Biochemist: The target is the glycosyl transferase family 28 C-terminal domain-containing protein from unclassified Bacteroidota. The site poses a mixed problem: tyrosines, leucines, a methionine and a phenylalanine form a greasy, aromatic surface, but acidic residues are scattered among them. A binder has to cover the first without ignoring the second. The target chain reads: MDIYRNVAVISGLEPHRTILQERLLKLFARKAEKSLIVEGKPADTVRHRQIYGVDVVSHLDDTDLAFVLQNADNIYCRSGYSTLMDLYALGINRATLIPTPGQTEQEYLAEYFANKGFEVMKQWEV
The starting binder, a 64-residue minibinder, reads: MTLAEEVYEEIVAELDKQKIIELLDVMKVSLDIAKKHPELTSEQLEEIYNMVGNKYMERLMARQ

In silico complex, binder last:
Amino acid sequence: MDIYRNVAVISGLEPHRTILQERLLKLFARKAEKSLIVEGKPADTVRHRQIYGVDVVSHLDDTDLAFVLQNADNIYCRSGYSTLMDLYALGINRATLIPTPGQTEQEYLAEYFANKGFEVMKQWEV
Amino acid sequence: MTLAEEVYEEIVAELDKQKIIELLDVMKVSLDIAKKHPELTSEQLEEIYNMVGNKYMERLMARQ
């Protein structure tokens, strides 16, 4: 796996998964450093493509996901409980959390961690 | 009981014993106990973490 300075790990259901991906793609396309978006679309094989100079992969196995997250400077992800457990288990204590609009648990968790060193963005602000 | 259910029960028992009321402490106890079970798959870990979250998040959100 390459090292990416900006990494997004997208999860959850449509249409919000696609909305977030498109916003992060535009954000990452402006950055000078190498960027990766993990789509959260498991399939039989990993699909890899590049859009506007941003690498986009359908999904990663646990080893590759841990590697890209642990080497990233800037992480963007949803604020779901199991996602935050995964970050915690990896020793990752900084990320930009983007709660799914209308998901009260994700909104609560984003607010909780905003006081713990995490950044929070509403989806429409991405 | 499945292995995931047994580990979940172990986590709940420890949380109750320590009277844990803080989200980060729930997460820490969950991780520490899960690490004692290296035979757990990623799918089983996800199941366990979701069960713990479902049990405690409603309580924690109500406290705010």
How does it meet that surface?

Structural biologist: With two helices. On helix 2, the binder's L23, L24, M27 and L31 cover the target's Y81, Y88, Y112 and F113 and their neighbors. On helix 3, the binder's Y49, M57 and M61 reach Y81, M85, E105 and Y108, while S42 hydrogen-bonds to D62. Everything here, structures and binding outcomes alike, is a computational estimate; none of it has been measured.

Biochemist: Take helix 1 first. The substitution is E6K, which swaps a negative charge for a positive one. What happens?

Structural biologist: E6K is predicted to be beneficial, and it becomes the current lead. The contacts don't say why. Neither E6 nor K6 has a steady contact with the target, so any benefit must come from something less direct than a new bond.

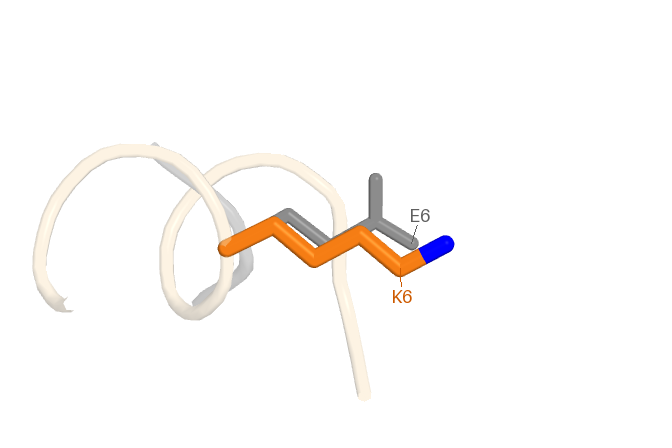
E6K in close-up, with the old side chain in gray and the new one in orange; target residues would be blue, but none is close enough to be drawn. Dashes in these pictures mark polar contacts in a single prediction; the text follows the consensus of the predictions, so the two can differ.

Biochemist: The next mutant combines E22L, in the loop before helix 2, with L23Q at the start of that helix and E46D on helix 3. How does the trio fare?

Structural biologist: It is predicted to weaken binding severely, so the E6K design stays the lead. In the lead, E22 hydrogen-bonds to the target's Y112 and rests against it, L23 sits on Y81, Y112 and F113, and E46 makes only slight contact with S82. The mutant's complex isn't modelled with enough confidence to read replacement contacts. Polar glutamine is probably a poor match for the greasy surface under L23, but the three changes can't be separated.

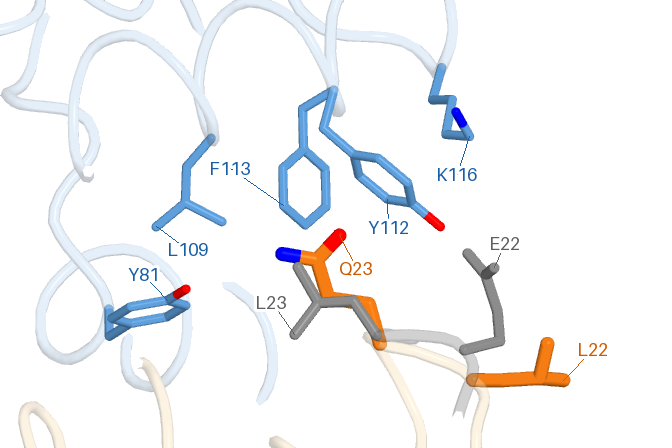
L23Q and E22L in close-up, with the target's Y81, L109, Y112, F113 and K116.

Biochemist: Now L23Y puts an aromatic ring at the same helix 2 position. It comes with K28R, further along that helix, and M57I on helix 3. Does this combination suit the site?

Structural biologist: It is predicted to be strongly deleterious, and the lead is unchanged. Yet Y23 keeps L23's contacts with Y81, Y112 and F113 and adds L109. R28 makes the same slight contact with Y88 as K28 did. I57 holds on to E105 and gains Y81 and L109 but loses Y108, while the binder's M27 lets go of Y81. Those exchanges don't explain so large a drop, and no single substitution can be blamed.

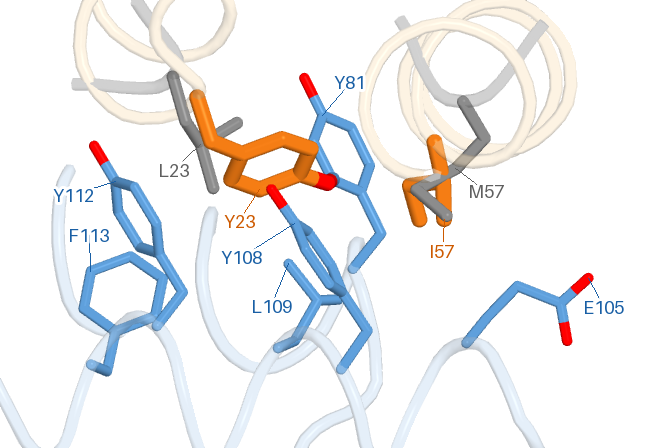
L23Y and M57I in close-up, with the target's Y81, E105, Y108, L109, Y112 and F113.

Biochemist: Consider E46K alone on helix 3, near the target's acidic residues. What does reversing that charge do?

Structural biologist: It is predicted to be neutral, so it isn't carried forward. E46 has only a glancing contact with the target's S82, whereas K46 forms a salt bridge with D62. Opposite charges make that pairing sensible, but here it brings no predicted gain. Perhaps the interface depends little on this spot.

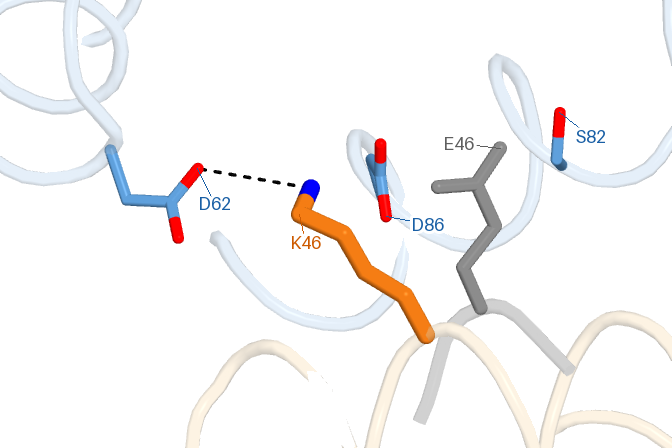
E46K in close-up, with the target's D62, S82 and D86.

Biochemist: The next mutant changes three contact residues: M27V on helix 2, and S42H and Y49I on helix 3. What is the verdict?

Structural biologist: Strongly deleterious, by prediction, and the lead stands. M27 is a broad greasy contact in the lead, covering the target's Y81, L84, M85, Y88 and F113. Y49 lies against M85, and S42 hydrogen-bonds to D62. The model of the mutant is too uncertain to show what replaces them. Valine and isoleucine are smaller than the side chains they replace, so lost coverage is a reasonable suspicion, though the trio doesn't reveal which change matters most.

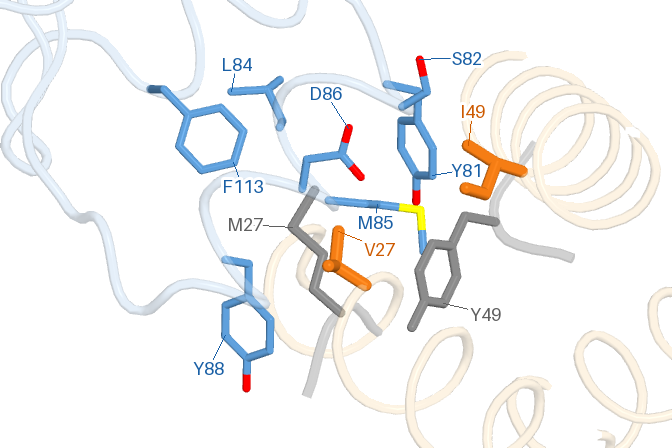
M27V and Y49I in close-up, with the target's Y81, S82, L84, M85, D86, Y88 and F113.

Biochemist: What about L24F on helix 2 with V52F and M57S on helix 3? That is two added rings and one small polar side chain.

Structural biologist: Binding is predicted to weaken greatly, and the lead is kept. L24 lies on the target's Y88, Y112, F113 and K116, and its backbone hydrogen-bonds to Y112; F24 retains only a light touch on Y112. S57 has no steady contact where M57 covered E105 and Y108. There are gains too: F52 now lies firmly on Y81, Y49 reaches Y81, and S30 hydrogen-bonds to Y81 and rests on M85. They evidently don't compensate. The likeliest cost is the greasy contact lost at 24 and 57, but the shares can't be divided.

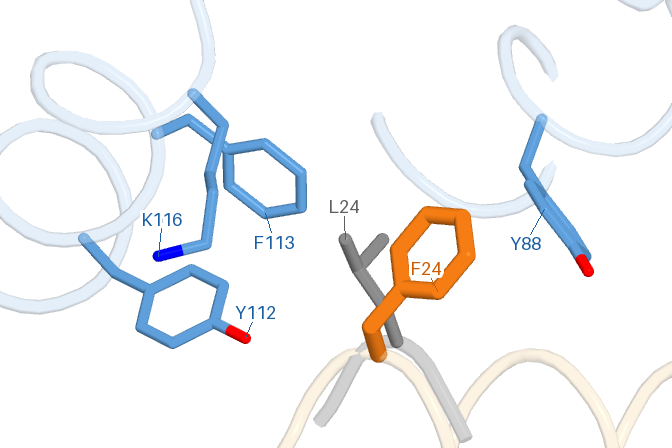
L24F in close-up, with the target's Y88, Y112, F113 and K116.

Biochemist: S30N is a single substitution in the middle of helix 2, replacing one polar side chain with a longer one. How does it compare with the lead?

Structural biologist: S30N is predicted to strengthen binding, and it joins E6K in the new lead. S30 only grazes the target's M85, while N30 rests on M85 and hydrogen-bonds to Y81. Asparagine's extra reach probably helps it serve both. Nearby, the binder's L23 gains L109, Y49 gains S82, and N50 forms a hydrogen bond to S82. The backbone hydrogen bond from L24 to Y112 disappears, apparently an affordable loss.

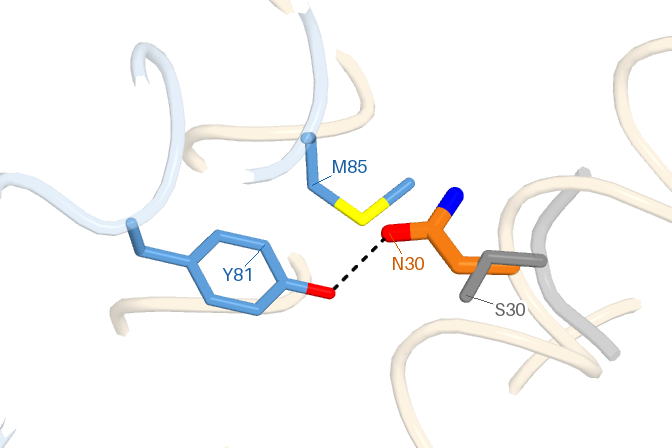
S30N in close-up, with the target's Y81 and M85.

Biochemist: Next is V26E, also on helix 2, which puts an acid where a small greasy residue was. What follows?

Structural biologist: A severe loss of predicted binding, so the lead doesn't change. V26 itself only skims the target's Y81, and the mutant complex isn't modelled confidently enough to compare contacts. Since this is a single substitution, the effect does belong to V26E. A negative charge beside such a greasy surface is a plausible cause, more so than the loss of one slight contact.

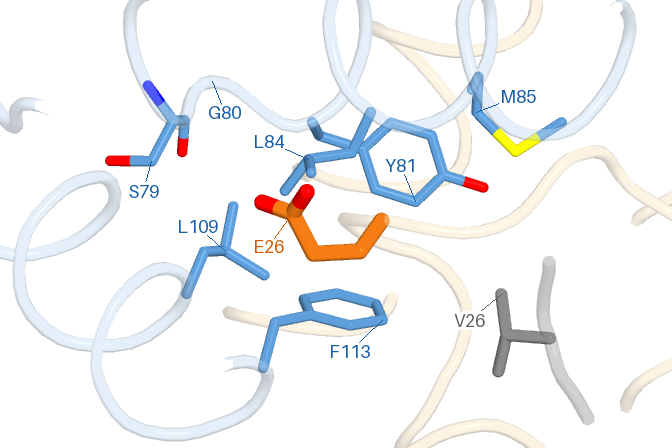
V26E laid onto the earlier design's pose, with the target's S79, G80, Y81, L84, M85, L109 and F113.

Biochemist: E46K can be asked again, now that N30 is in place. Does the new background change the answer?

Structural biologist: No, it is again predicted to be neutral, and it is again left out. In this lead, E46 sits close to the target's D86, which carries the same charge. K46 removes that clash of charges but makes only slight contact with S82, without the earlier salt bridge. Relieving the repulsion seems to be worth little by itself.

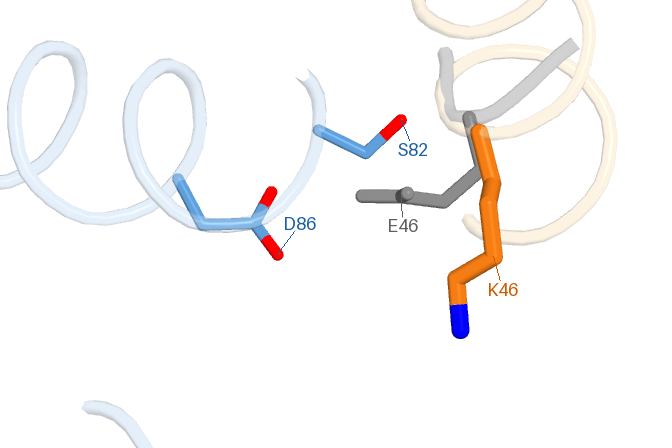
E46K in close-up, with the target's S82 and D86.

Biochemist: The next mutant joins L31V, near the end of the helix 2 contact surface, to G53F and R59E on helix 3. How does it do?

Structural biologist: It is predicted to be plainly deleterious, though less so than the worst mutants so far, and the lead holds. V31 keeps L31's contacts with the target's Y88 and A89. F53 turns a slight touch on Y81 into firm contact with Y81 and E105. R59 has no steady contact, and neither does E59. Elsewhere, N30 loses its hydrogen bond to Y81 and V52 loses its packing there, while L24's backbone hydrogen bond to Y112 returns. The large ring at 53 may disturb its neighbors around Y81, but the combination leaves that unproven.

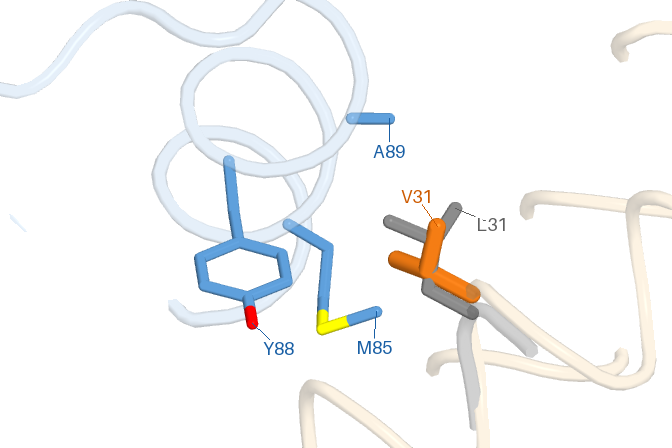
L31V in close-up, with the target's M85, Y88 and A89.

Biochemist: Positions 31 and 53 return with different side chains: L31H and G53A, together with E46K. What is the result?

Structural biologist: This trio is predicted to be beneficial, and all three substitutions enter the new lead. H31 occupies the same place on the target's Y88 and A89 as L31 did; its aromatic ring may suit Y88. A53 gains firm contact with Y81 while adding very little bulk. K46 replaces the like charge near D86 with a light touch on S82. E46K alone is neutral in the same background, so the gain probably needs L31H, G53A or the combination, but their shares remain unknown.

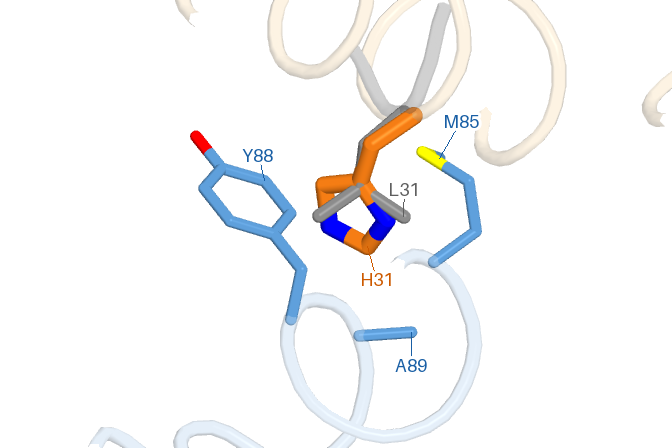
L31H in close-up, with the target's M85, Y88 and A89.

Biochemist: N50T, on helix 3, exchanges one polar side chain for a shorter one. Is the difference felt?

Structural biologist: It is predicted to be neutral, so N50 remains in the lead. N50 hydrogen-bonds to the target's S82, and T50 merely grazes it. That hydrogen bond therefore looks dispensable here.

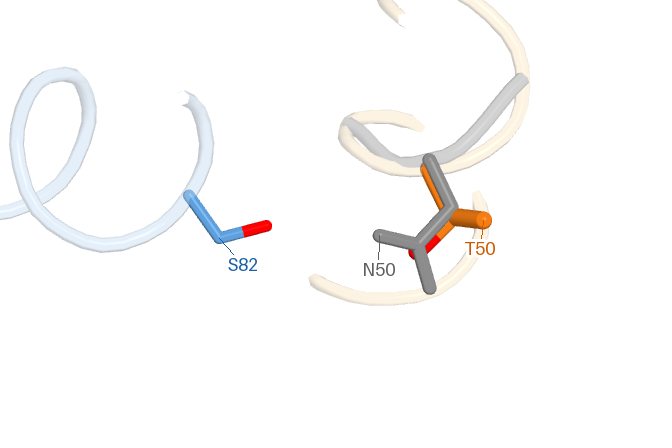
N50T in close-up, with the target's S82.

Biochemist: L23I revisits the start of helix 2 with a greasy side chain of the same size but a different shape. What changes?

Structural biologist: Very little: the prediction is neutral, and L23 stays. I23 keeps all four target contacts, with Y81, L109, Y112 and F113. The binder's M61 loses its contact with E105, at no evident cost. Similar greasy coverage probably explains the similar result.

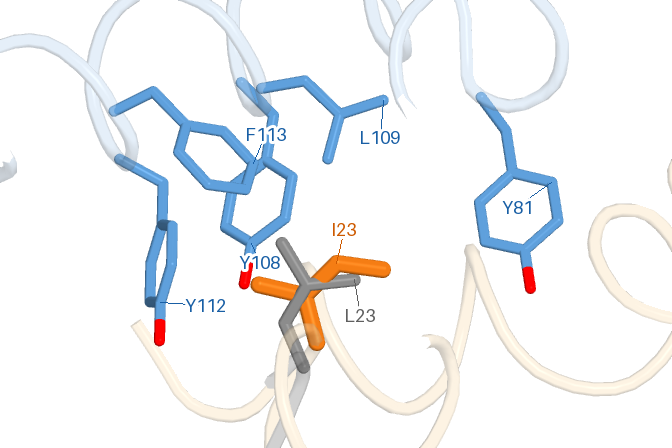
L23I in close-up, with the target's Y81, Y108, L109, Y112 and F113.

Biochemist: S42G removes the side chain at the start of the helix 3 contact surface. How much does S42 contribute?

Structural biologist: Apparently not much, since S42G is predicted to be neutral and the lead is retained. S42 hydrogen-bonds to the target's D62, while G42 only brushes against it. As with N50, a single polar contact at the edge can be lost without a predicted penalty.

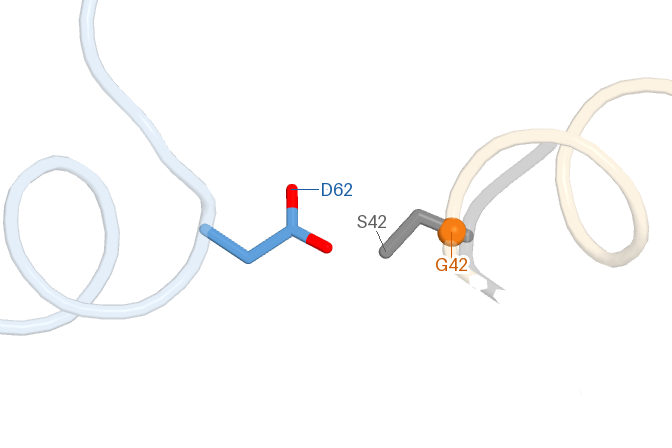
S42G in close-up, with the target's D62.

Biochemist: V52R, on helix 3, replaces a compact greasy side chain with a long, positively charged one. Can the site use it?

Structural biologist: It is predicted to be strongly deleterious, and the lead survives. V52 packs against the target's Y81, but R52 has no steady contact. The binder's L23 also loses L109 and F113, while L24 regains its backbone hydrogen bond to Y112. A charged side chain probably fits poorly where V52 offers greasy contact, and this time the substitution stands alone.

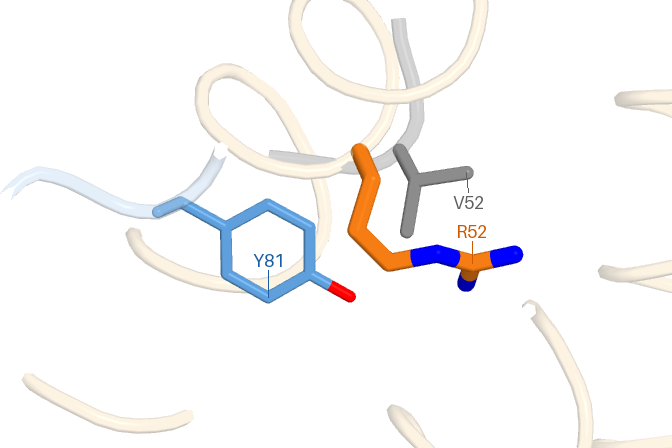
V52R in close-up, with the target's Y81.

Biochemist: Another trio combines L24V and N30K on helix 2 with Y49L on helix 3. How does it fare?

Structural biologist: Its predicted binding falls sharply, so the lead is unaltered. L24 covers the target's Y112, F113 and K116; N30 hydrogen-bonds to Y81 and rests on M85; Y49 lies on Y81, S82 and M85. No trustworthy set of new contacts emerges for the mutant. Valine is smaller than leucine, lysine brings a charge, and leucine lacks tyrosine's ring, so each change could hurt. The data don't rank them.

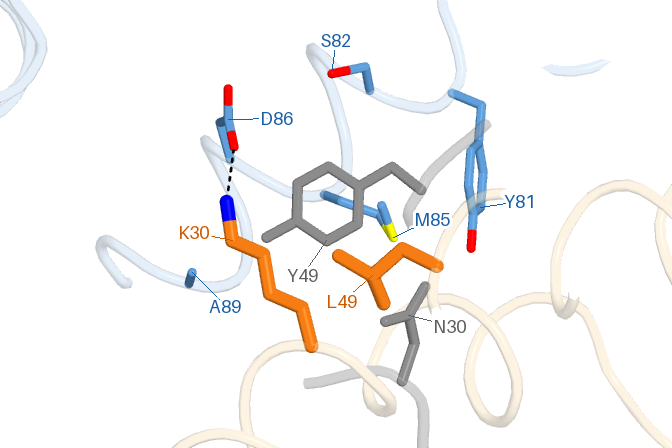
Y49L and N30K in close-up, with the target's Y81, S82, M85, D86 and A89.

Biochemist: Q64L changes the binder's last residue, in the loop after helix 3, from polar to greasy. Does that matter?

Structural biologist: The prediction is neutral, and Q64 is kept. Q64 rests on the target's Y108 and hydrogen-bonds to E111; L64 has no steady contact. Losing both interactions without a predicted penalty suggests that this tail contributes little.

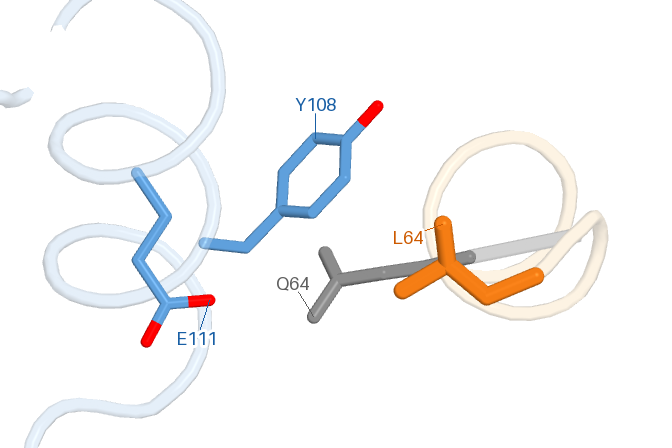
Q64L in close-up, with the target's Y108 and E111.

Biochemist: Which design finishes as the best, and how does it compare with the start?

Structural biologist: The lead formed by L31H, E46K and G53A, on top of E6K and S30N, is the overall best. It is predicted to bind far better than the starting design, with a confidently modelled interface.
The final sequence reads: MTLAEKVYEEIVAELDKQKIIELLDVMKVNHDIAKKHPELTSEQLKEIYNMVANKYMERLMARQ

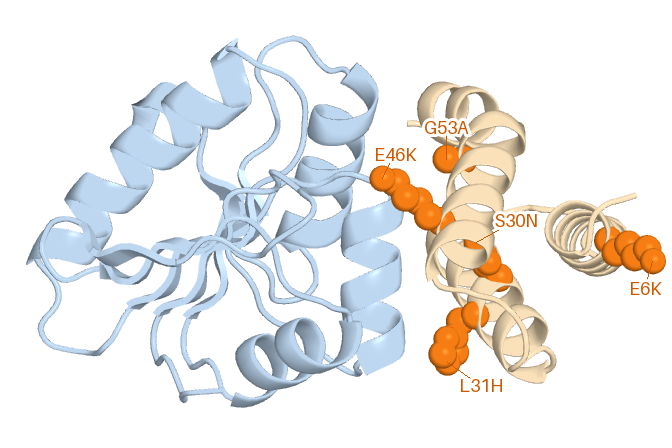
The whole final complex, with the target in pale blue, the binder in pale orange and the side chains that differ from the start as orange spheres.

Biochemist: What, then, does this target want from a binder?

Structural biologist: The predictions favor a continuous greasy face built from two helices. On helix 2, position 23 wants a greasy side chain: leucine and isoleucine serve equally well, while the mutants carrying glutamine or tyrosine there do badly in company with other changes. L24 and M27 cover much of the target's Y88, Y112 and F113 surface and are best kept, though their replacements were tested only in groups.

On helix 3, Y49 and M57 deserve the same caution, since every mutant that changes either one is predicted to do much worse, always alongside other substitutions. V52 should stay small and greasy; arginine there is strongly deleterious by itself. An acid at 26 is also to be avoided.

Polar groups help when they fit among the greasy contacts. N30 is the clearest case, reaching both Y81 and M85. Histidine at 31 and alanine at 53 belong to a favorable combination, whereas the mutant with valine at 31 and phenylalanine at 53 does worse, so a small residue at 53 is the safer choice.

At the edges there is more freedom. Changes at 42, 50 and 64 that give up hydrogen bonds are neutral when made alone, and so is lysine at 46, despite the acidic residues nearby. K6 is favorable for reasons the contacts don't show. The predictions favor securing the greasy center first, then placing a few well-chosen polar groups, and not counting on edge hydrogen bonds or salt bridges to carry the interface.